The site on this target is a helix face with a greasy center, made of methionine and isoleucine side chains, and a rim of long glutamines and an arginine. A second helix ends close by, adding a lysine, a tyrosine and a final glutamine. A binder has to cover the greasy center without water while giving the polar rim something to pair with, and those two demands pull toward different side chains. The target is a DUF2624 domain-containing protein, and the sequence used may be only one domain of it. The binder is a nanobody, a single antibody domain that binds mostly through three loops, CDR1, CDR2 and CDR3. Structures and binding effects here are computed estimates, and none has been tested at the bench.

Target sequence: MENVHPMIQQIVNQRINQVTADELYQQAVQFGIPISKDQAARVAGRVHGKNINLFDSAGQKTLRQILVEELGQNMAERLNRRFEELMAKYQ

Starting nanobody sequence, numbered straight along the chain rather than by an antibody scheme: QVQLQESGGGLVQPGGSLRLSCAASGDFDKINIVGWYRQAPGHQRELVAVKASDGITAYTESVKGRFTISRDNARKMVYLQMNSLKPEDTAVYYCNALERDPDAPVGRFLEYWGQGTQVTVSS

In silico complex, binder last:
């Protein structure tokens, strides 16, 4: 995580900061992730505009907590593992 | 291989505007992410603005609302429009670009830098 290029980190953080309910839901459908529109709206509402830094431990904890509370622990763990796998390719 | 050359720097009064240009030569179409850094005397180089190929941009807090990064693929140019300039914006500005390395895992990038252009904002 820490070794990801600063320009990439800023782009990832900005995408999360700007996420909308529609974007989140459409991406979930595209990738076969079974969340409802209401769940997407609640996650997006809690993430949008919060300036969460996905590349430090505080930001990762914040996102994980949001995902657990809105989507449940099983789905949150699946998404966290996928994020870590994707970011490992950028190291 | 891509080479980058900045231009458009100069001396400007506070509140003024400048447009920095970054001309690319070579395979610019392969560049995935472009950005601008700046370095003031006695300070570390800092990321100012970044733009991804899908159009997402990000800016350091001190320049938000005043600076705009843009990219023109037809002309092989990257721009930084700088408005409402302040003395603290005085620095050498560097164009920076990342190309996905086709011979390496997805997360590896080739990095290109320009030589810099001086921006001086004086009272």
């Amino acid at each position: 995580m820490e070794n990801v290029h600063p320009m990439i980190q800023q782009i990832v953080n900005q995408r999360i900061n700007q996420v909308t309910a529609d974007e989140l839901y459409q991406q979930a459908v595209q990738f076969g992730i079974p969340i409802s529109k209401d769940q997407a709206a609640r996650v997006a509402g809690r993430v949008h505009g919060k300036n969460i830094n996905l590349f430090d431990s505080a930001g990762q904890k914040t996102l994980r907590q949001i995902l657990v509370e809105e989507l449940g622990q099983n789905m949150a763990e699946r998404l966290n593992r996928r994020f870590e796998e994707l970011m490992a390719k950028y190291q | 291989q891509v080479q980058l050359q900045e231009s458009g720097g100069g001396l400007v009064q506070p509140g003024g505007s400048l447009r920095l240009s970054c001309a690319a030569s070579g395979d610019f179409d392969k560049i995935n992410i472009v950005g601008w850094y700046r370095q003031a005397p006695g300070h570390q180089r800092e990321l100012v603005a970044v733009k991804a190929s899908d159009g997402i941009t990000a800016y350091t807090e001190s320049v938000k609302g005043r600076f705009t990064i843009s990219r023109d693929n037809a002309r092989k140019m990257v721009y930084l429009q700088m408005n409402s300039l302040k003395p603290e914006d005085t620095a050498v500005y560097y164009c920076n670009a990342l190309e996905r390395d086709p011979d390496a895992p997805v997360g590896r990038f080739l990095e290109y830098w320009g030589q810099g252009t001086q921006v001086t904002v004086s009272s």

In the starting model, the target's Met7 sat at the middle of the contact, touched by the binder's Ile33 in CDR1, Tyr37 and Leu47 in the framework, Val50 in CDR2, and Asn96 and Leu98 in CDR3. CDR2 ran along the helix: Val50, Ala52 and Ile56 covered the target's Ile11, Asp54 formed a salt bridge with its Arg15, and Ala58 lay against its Gln10 and Gln14. Later in CDR3, Phe109 reached the target's Ile8 and Tyr90, and Glu111 hydrogen-bonded to His5. This design was the first baseline, and each substitution was made on whatever baseline stood at the time.

The first round tested F109A, near the end of CDR3. Phe109 had been lying against the target's Ile8 and Tyr90, a greasy and aromatic pair. The change was predicted to be tolerated, ranking level with the baseline, which stayed as it was. Ala109 made no steady contact with the target, while the binder's Ile33 picked up Ile8. That new contact may have offset part of the loss.

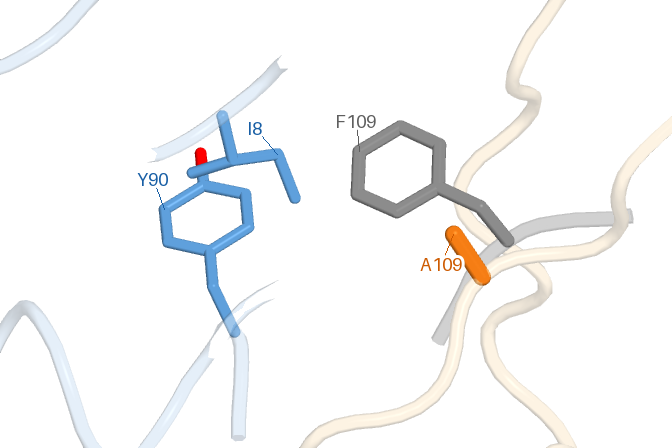
F109A beside the target's Ile8 and Tyr90, with the old side chain in gray, the new one in orange and the target's residues in blue. Dashes in these pictures mark polar contacts in a single prediction; only those that persist from model to model count as bonds in the text.

Next came L98Y, also in CDR3 but nearer the center. Leu98 touched the target's His5, Met7 and Ile8. Tyrosine would bring an aromatic ring and a hydroxyl in place of a compact greasy side chain. The variant ranked far worse, and the baseline was kept. The modeling did not settle on a trustworthy arrangement, so its contacts cannot be read. A plausible reason is that tyrosine is too large or too polar for a space that leucine fills.

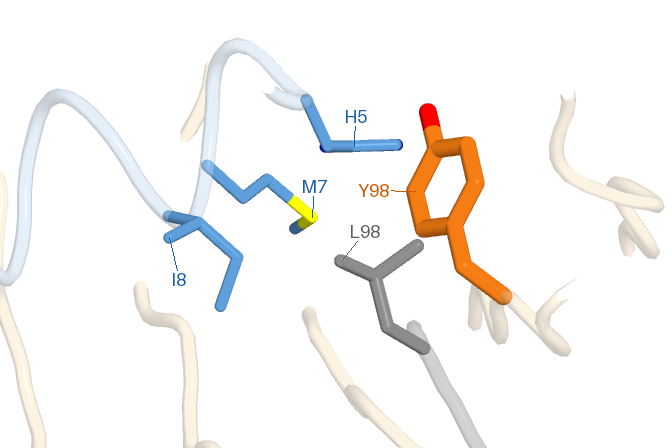
L98Y in CDR3, shown with the target's His5, Met7 and Ile8.

The third round turned to CDR2 with I56Y. Ile56 rested on the target's Ile11 and on the carbon chain of Gln14, where a tyrosine could add both surface and hydrogen bonds. It came out behind in the prediction, and the baseline stood. Yet Tyr56 made more contacts of its own: it touched Ile11, Gln14 and Arg15, and hydrogen-bonded to Gln14 and to the backbone of Arg15. The backbones of Thr57 and Tyr59 also gained hydrogen bonds to the target's glutamines. Against that, Ala52 lost Ile11, Asn96 lost Met7 and Leu98 lost Ile8. The bulkier ring may have bought polar contacts at the rim by giving up greasy ones at the center.

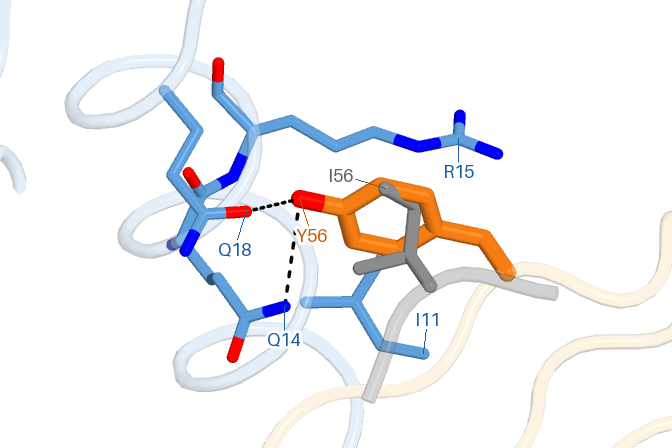
I56Y in CDR2, shown with the target's Ile11, Gln14, Arg15 and Gln18.

G107S followed, in the part of CDR3 that faces the end of the target's second helix. Gly107 had only grazed Lys89 and Tyr90. The prediction showed no real difference, and the baseline did not change. Ser107 did form new contacts: its side chain hydrogen-bonded to the backbone of Lys89 and rested against that residue, and its backbone paired with that of Gln91. Polar contacts at an exposed edge often gain little, since water already satisfies the same groups, and that may be the case here.

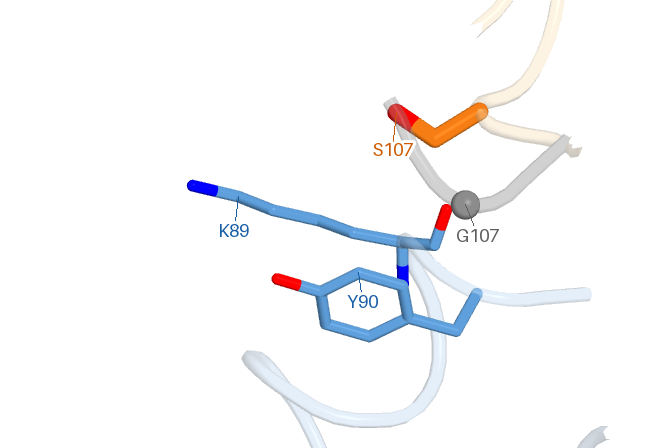
G107S in CDR3, shown with the target's Lys89 and Tyr90.

The fifth round made a large change in size, A58W, at the far end of CDR2. Ala58 lay against the target's Gln10 and Gln14 but was too small to cover much of either. The substitution came out ahead in the prediction and became the new baseline. Trp58 kept both glutamines and added a hydrogen bond to Gln10. Ile33 gained Ile8, the backbone of Thr57 gained a hydrogen bond to Gln14, and Leu47 let go of Gln10. Tryptophan suits glutamine well in principle, because its broad face can cover the carbon chain while its ring nitrogen can take part in a hydrogen bond.

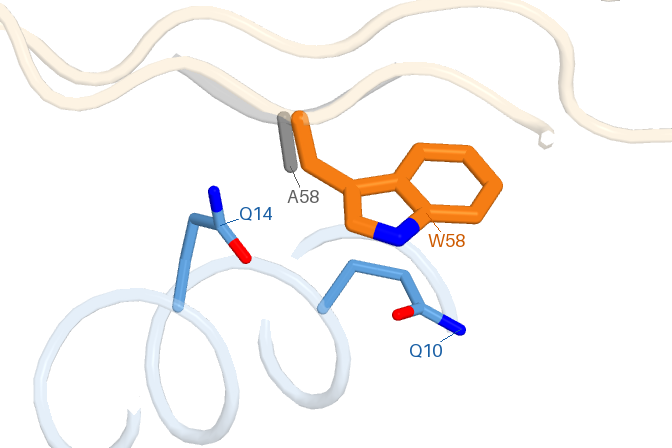
A58W in CDR2, shown with the target's Gln10 and Gln14.

E99R then reversed a charge in CDR3, on the design carrying Trp58. Glu99 had no steady contact with the target, although it sits next to the central Leu98. The variant ranked better, and Arg99 joined Trp58 in the baseline. Arg99 made no steady contact with the target either, so the contacts do not explain the gain. An effect of charge at longer range, or on the loop itself, is possible but not shown.

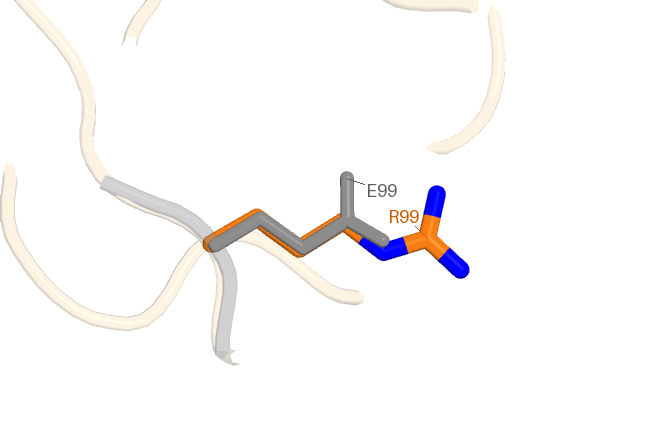
E99R in CDR3, where no target residue is close enough to be drawn.

With both changes in place, W58A put the original alanine back at position 58. Trp58 was covering the target's Gln10 and Gln14 and hydrogen-bonding to Gln10. Predicted binding was weaker, so the tryptophan stayed. Ala58 still touched both glutamines, and Leu47 regained Gln10, but the hydrogen bond to Gln10 was gone, as were Ile33's contact with Ile8 and the Thr57 backbone bond to Gln14. This round isolates position 58, and it suggests that the large aromatic side chain is still useful when Arg99 is present.

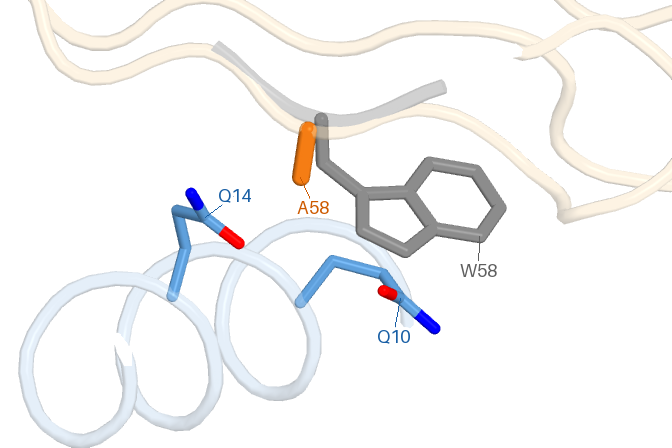
W58A in CDR2, shown with the target's Gln10 and Gln14.

The eighth round returned to Gly107, this time with G107Y. The glycine still only skimmed Lys89 and Tyr90, while its neighbor Arg108 now used its side chain to hydrogen-bond to the backbone of the target's Gln91. The tyrosine made a poorer predicted binder, and the baseline held. Tyr107 touched Lys89 and Tyr90 no more firmly than glycine had, and the Arg108 bond was lost. The likely cost is bulk that finds no partner and disturbs its neighbor.

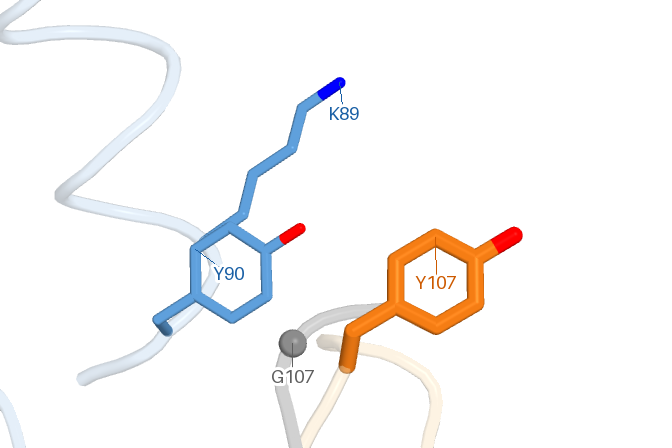
G107Y in CDR3, shown with the target's Lys89 and Tyr90.

F109W kept an aromatic group at position 109 but enlarged it. Phe109 lay against the target's Ile8 and Tyr90, as it had in the starting design. This one ranked worse and was not carried forward. Trp109 held on to both residues, but Arg108 again lost its hydrogen bond to the backbone of Gln91. The larger ring system may crowd this stretch of CDR3 without covering anything new.

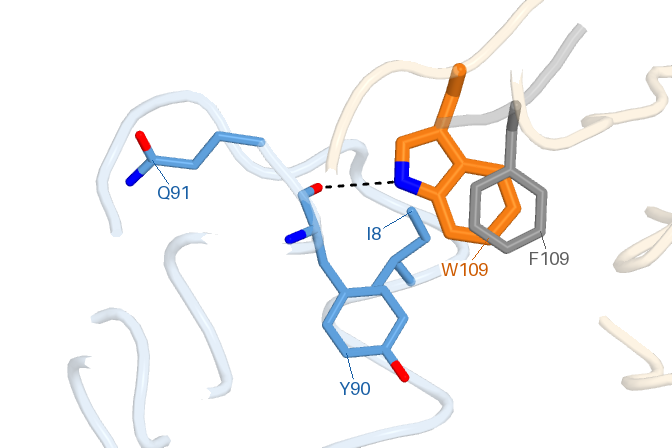
F109W in CDR3, shown with the target's Ile8, Tyr90 and Gln91.

V50G stripped a side chain from the start of CDR2. Val50 covered the target's Met7 and Ile11, two of the greasiest residues in the site. The substitution was predicted to be damaging, and valine remained. Gly50 scarcely met either residue. Asn96 also lost Met7 and Arg108 lost Gln91, while Glu111 gained a contact with His5. Glycine has no side chain to shield greasy surface from water, which probably accounts for much of the loss.

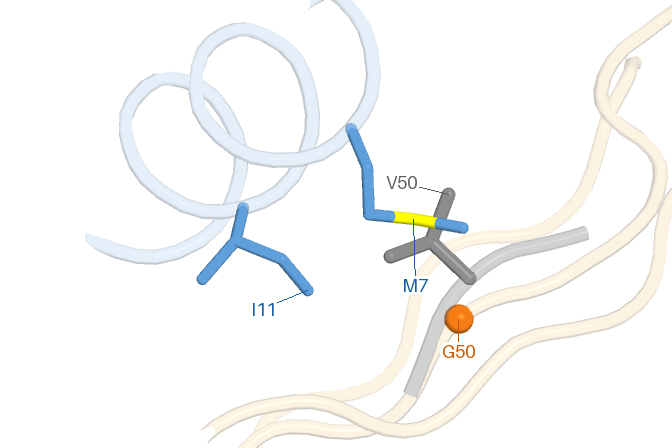
V50G in CDR2, shown with the target's Met7 and Ile11.

In the next round, T57D placed a negative charge between Ile56 and Trp58. Thr57 met the target through its backbone, which hydrogen-bonded to Gln14. The variant ranked far worse, leaving the baseline in place. Asp57 kept that backbone bond, but Ile33 lost Ile8 and Trp58 lost its contact with Gln14. A charged group is costly to bring near an interface when nothing pairs with it, and that may be the trouble here.

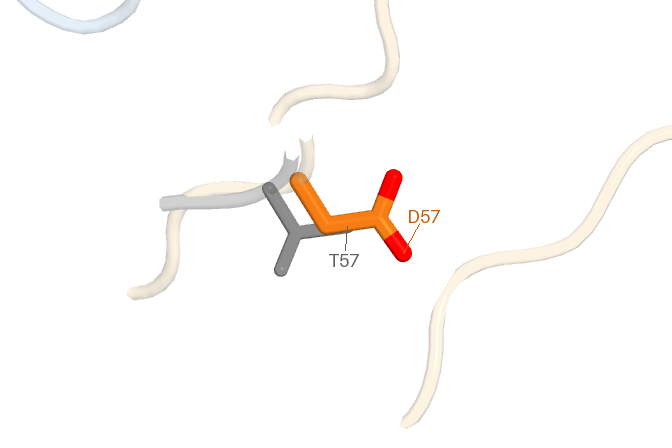
T57D in CDR2, where no target residue is close enough to the side chain to be drawn.

I56M swapped one greasy side chain for another. In this baseline Ile56 lay against the target's Gln14 and Arg15. Predicted binding was much weaker, and isoleucine was retained. Met56 made only slight contact with Ile11 and Arg15, and Arg108 lost its bond to Gln91, though Glu111 gained a contact with His5. Methionine is similarly greasy but longer and more flexible, so the compact, branched shape of isoleucine may matter here as well as its polarity.

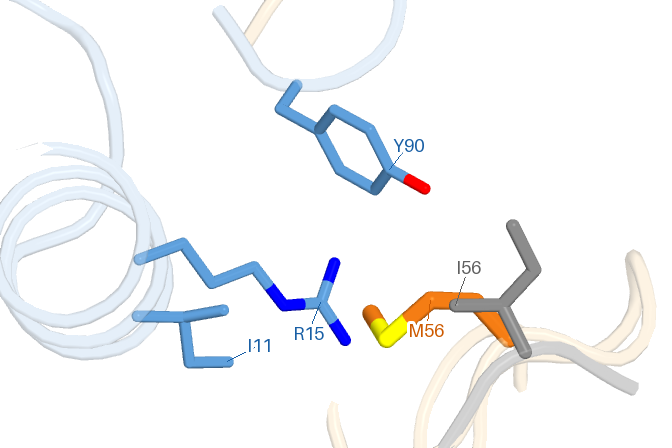
I56M in CDR2, with the old binder laid onto the new pose and the target's Ile11, Arg15 and Tyr90 drawn.

D54F replaced the acid of CDR2 with an aromatic ring. Asp54 formed the salt bridge with the target's Arg15. The phenylalanine came out behind in the prediction, and aspartate stayed. Phe54 made no steady contact with the target, Ile33 lost Ile8 and Ile56 lost Gln14, with only a contact between Glu111 and His5 gained. The simplest reading is that a neutral ring cannot replace the charge pairing with arginine.

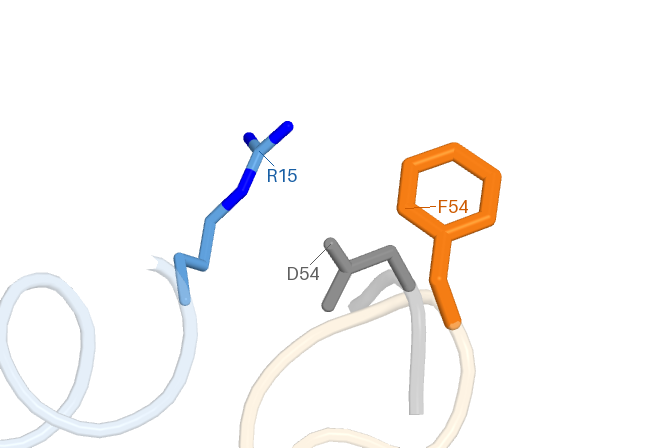
D54F in CDR2, shown with the target's Arg15.

G35N moved to CDR1, where Gly35 lies beneath the center of the contact and only just meets the target's Met7. Asparagine adds a polar side chain there. The outcome was far worse, and glycine was kept. The model gave no dependable arrangement for the variant, so no contacts can be compared. Lack of room for a side chain is a reasonable suspicion.

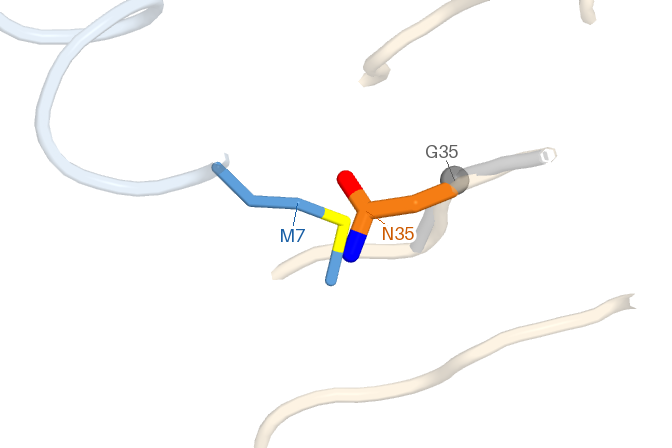
G35N in CDR1, laid onto the earlier design's pose, with the target's Met7 drawn.

L98R brought a long, positively charged side chain to the position where Leu98 touched His5, Met7 and Ile8. It was predicted to be severely damaging, and the leucine stayed. Here too no reliable arrangement emerged. A positive charge is a poor match for the greasy Met7 and Ile8, which fits the result without proving the cause.

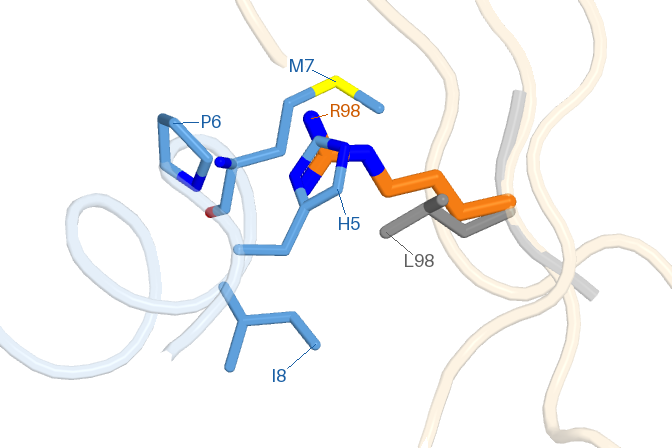
L98R in CDR3, laid onto the earlier design's pose, with the target's His5, Pro6, Met7 and Ile8.

G35A was the smallest possible addition at position 35, a single methyl group where Gly35 had just brushed Met7. It ranked far worse, and the baseline was unchanged. Ala35 had no steady contact with the target, and the nanobody settled in a different pose. Since asparagine fared equally badly, even a small side chain seems to be too much at this spot.

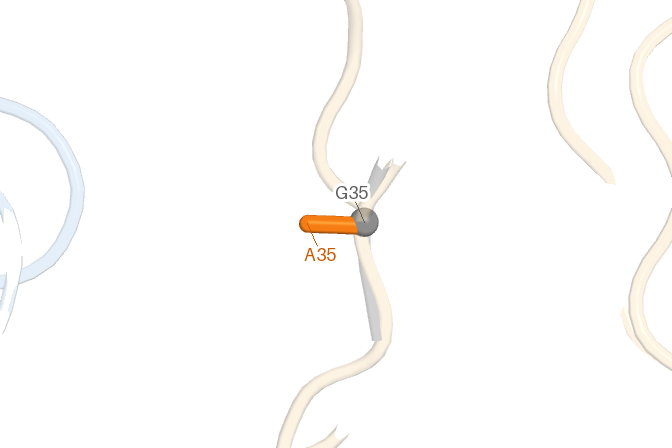
G35A in CDR1, with the old binder laid onto the new pose and no target residue close enough to be drawn.

L98T tried a smaller, more polar side chain against the same His5, Met7 and Ile8. It too was a far poorer predicted binder, and Leu98 was retained. Thr98 only brushed His5 and Met7 and no longer reached Ile8, and Arg108 lost its bond to Gln91. Threonine probably covers too little greasy surface.

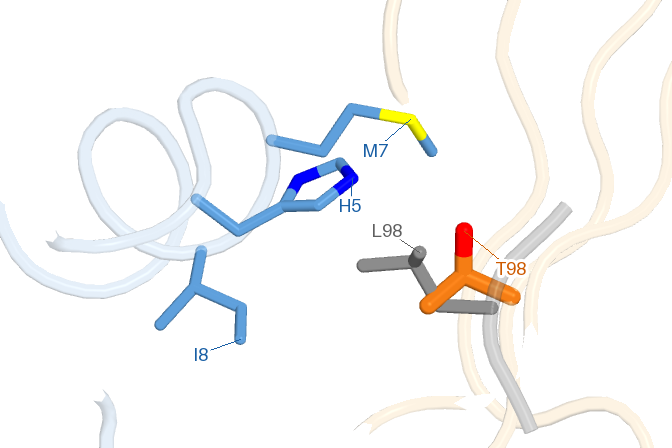
L98T in CDR3, shown with the target's His5, Met7 and Ile8.

The best design overall is therefore the starting nanobody with A58W and E99R, and it is predicted to bind far more strongly than the start. Confidence in its modeled interface is only moderate.

Final nanobody sequence: QVQLQESGGGLVQPGGSLRLSCAASGDFDKINIVGWYRQAPGHQRELVAVKASDGITWYTESVKGRFTISRDNARKMVYLQMNSLKPEDTAVYYCNALRRDPDAPVGRFLEYWGQGTQVTVSS

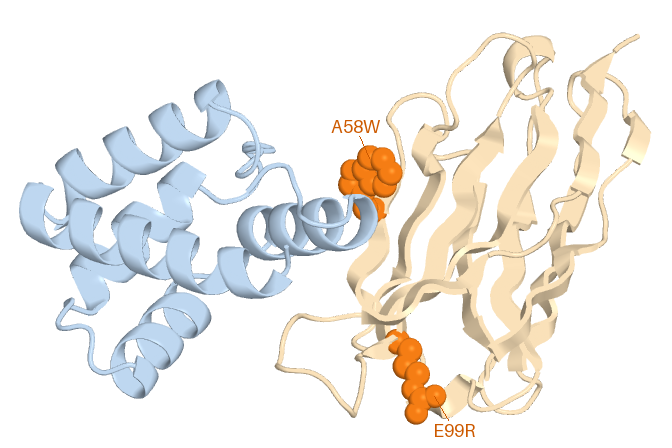
The whole final complex, with the target in pale blue, the binder in pale orange and the side chains that differ from the start as orange spheres.

For anyone continuing on this target, the predictions favor protecting the greasy center first. Position 98 carries the most consistent lesson: leucine suits the surface formed by Met7, Ile8 and His5, and tyrosine, arginine and threonine all ranked far worse. Position 50 needs a greasy side chain over Met7 and Ile11, since glycine gave that cover away. Position 56 favors isoleucine. Tyrosine lost ground there even with extra hydrogen bonds, and methionine lost more, so neither contact count nor greasiness alone is a safe guide. Position 35 should stay glycine, as both larger residues tried there ranked far worse.

Around the rim, the target wants partners matched to its chemistry. A broad aromatic residue at position 58 is favored over Gln10 and Gln14, a preference supported in both directions. An acid at position 54 suits Arg15, while a new acid at position 57 is best avoided. Arginine at position 99 is favored over glutamate, but for reasons the contacts do not reveal, so it is better kept than generalized.

The end of CDR3 is more forgiving of small residues than of large ones. Serine at 107 and alanine at 109 changed little when tested on the starting design, whereas tyrosine at 107 and tryptophan at 109 ranked worse on the later baseline. Because the backgrounds differed, that contrast is suggestive rather than firm. Bulk there should be added with care, and with an eye on whether Arg108 keeps its bond to the backbone of Gln91.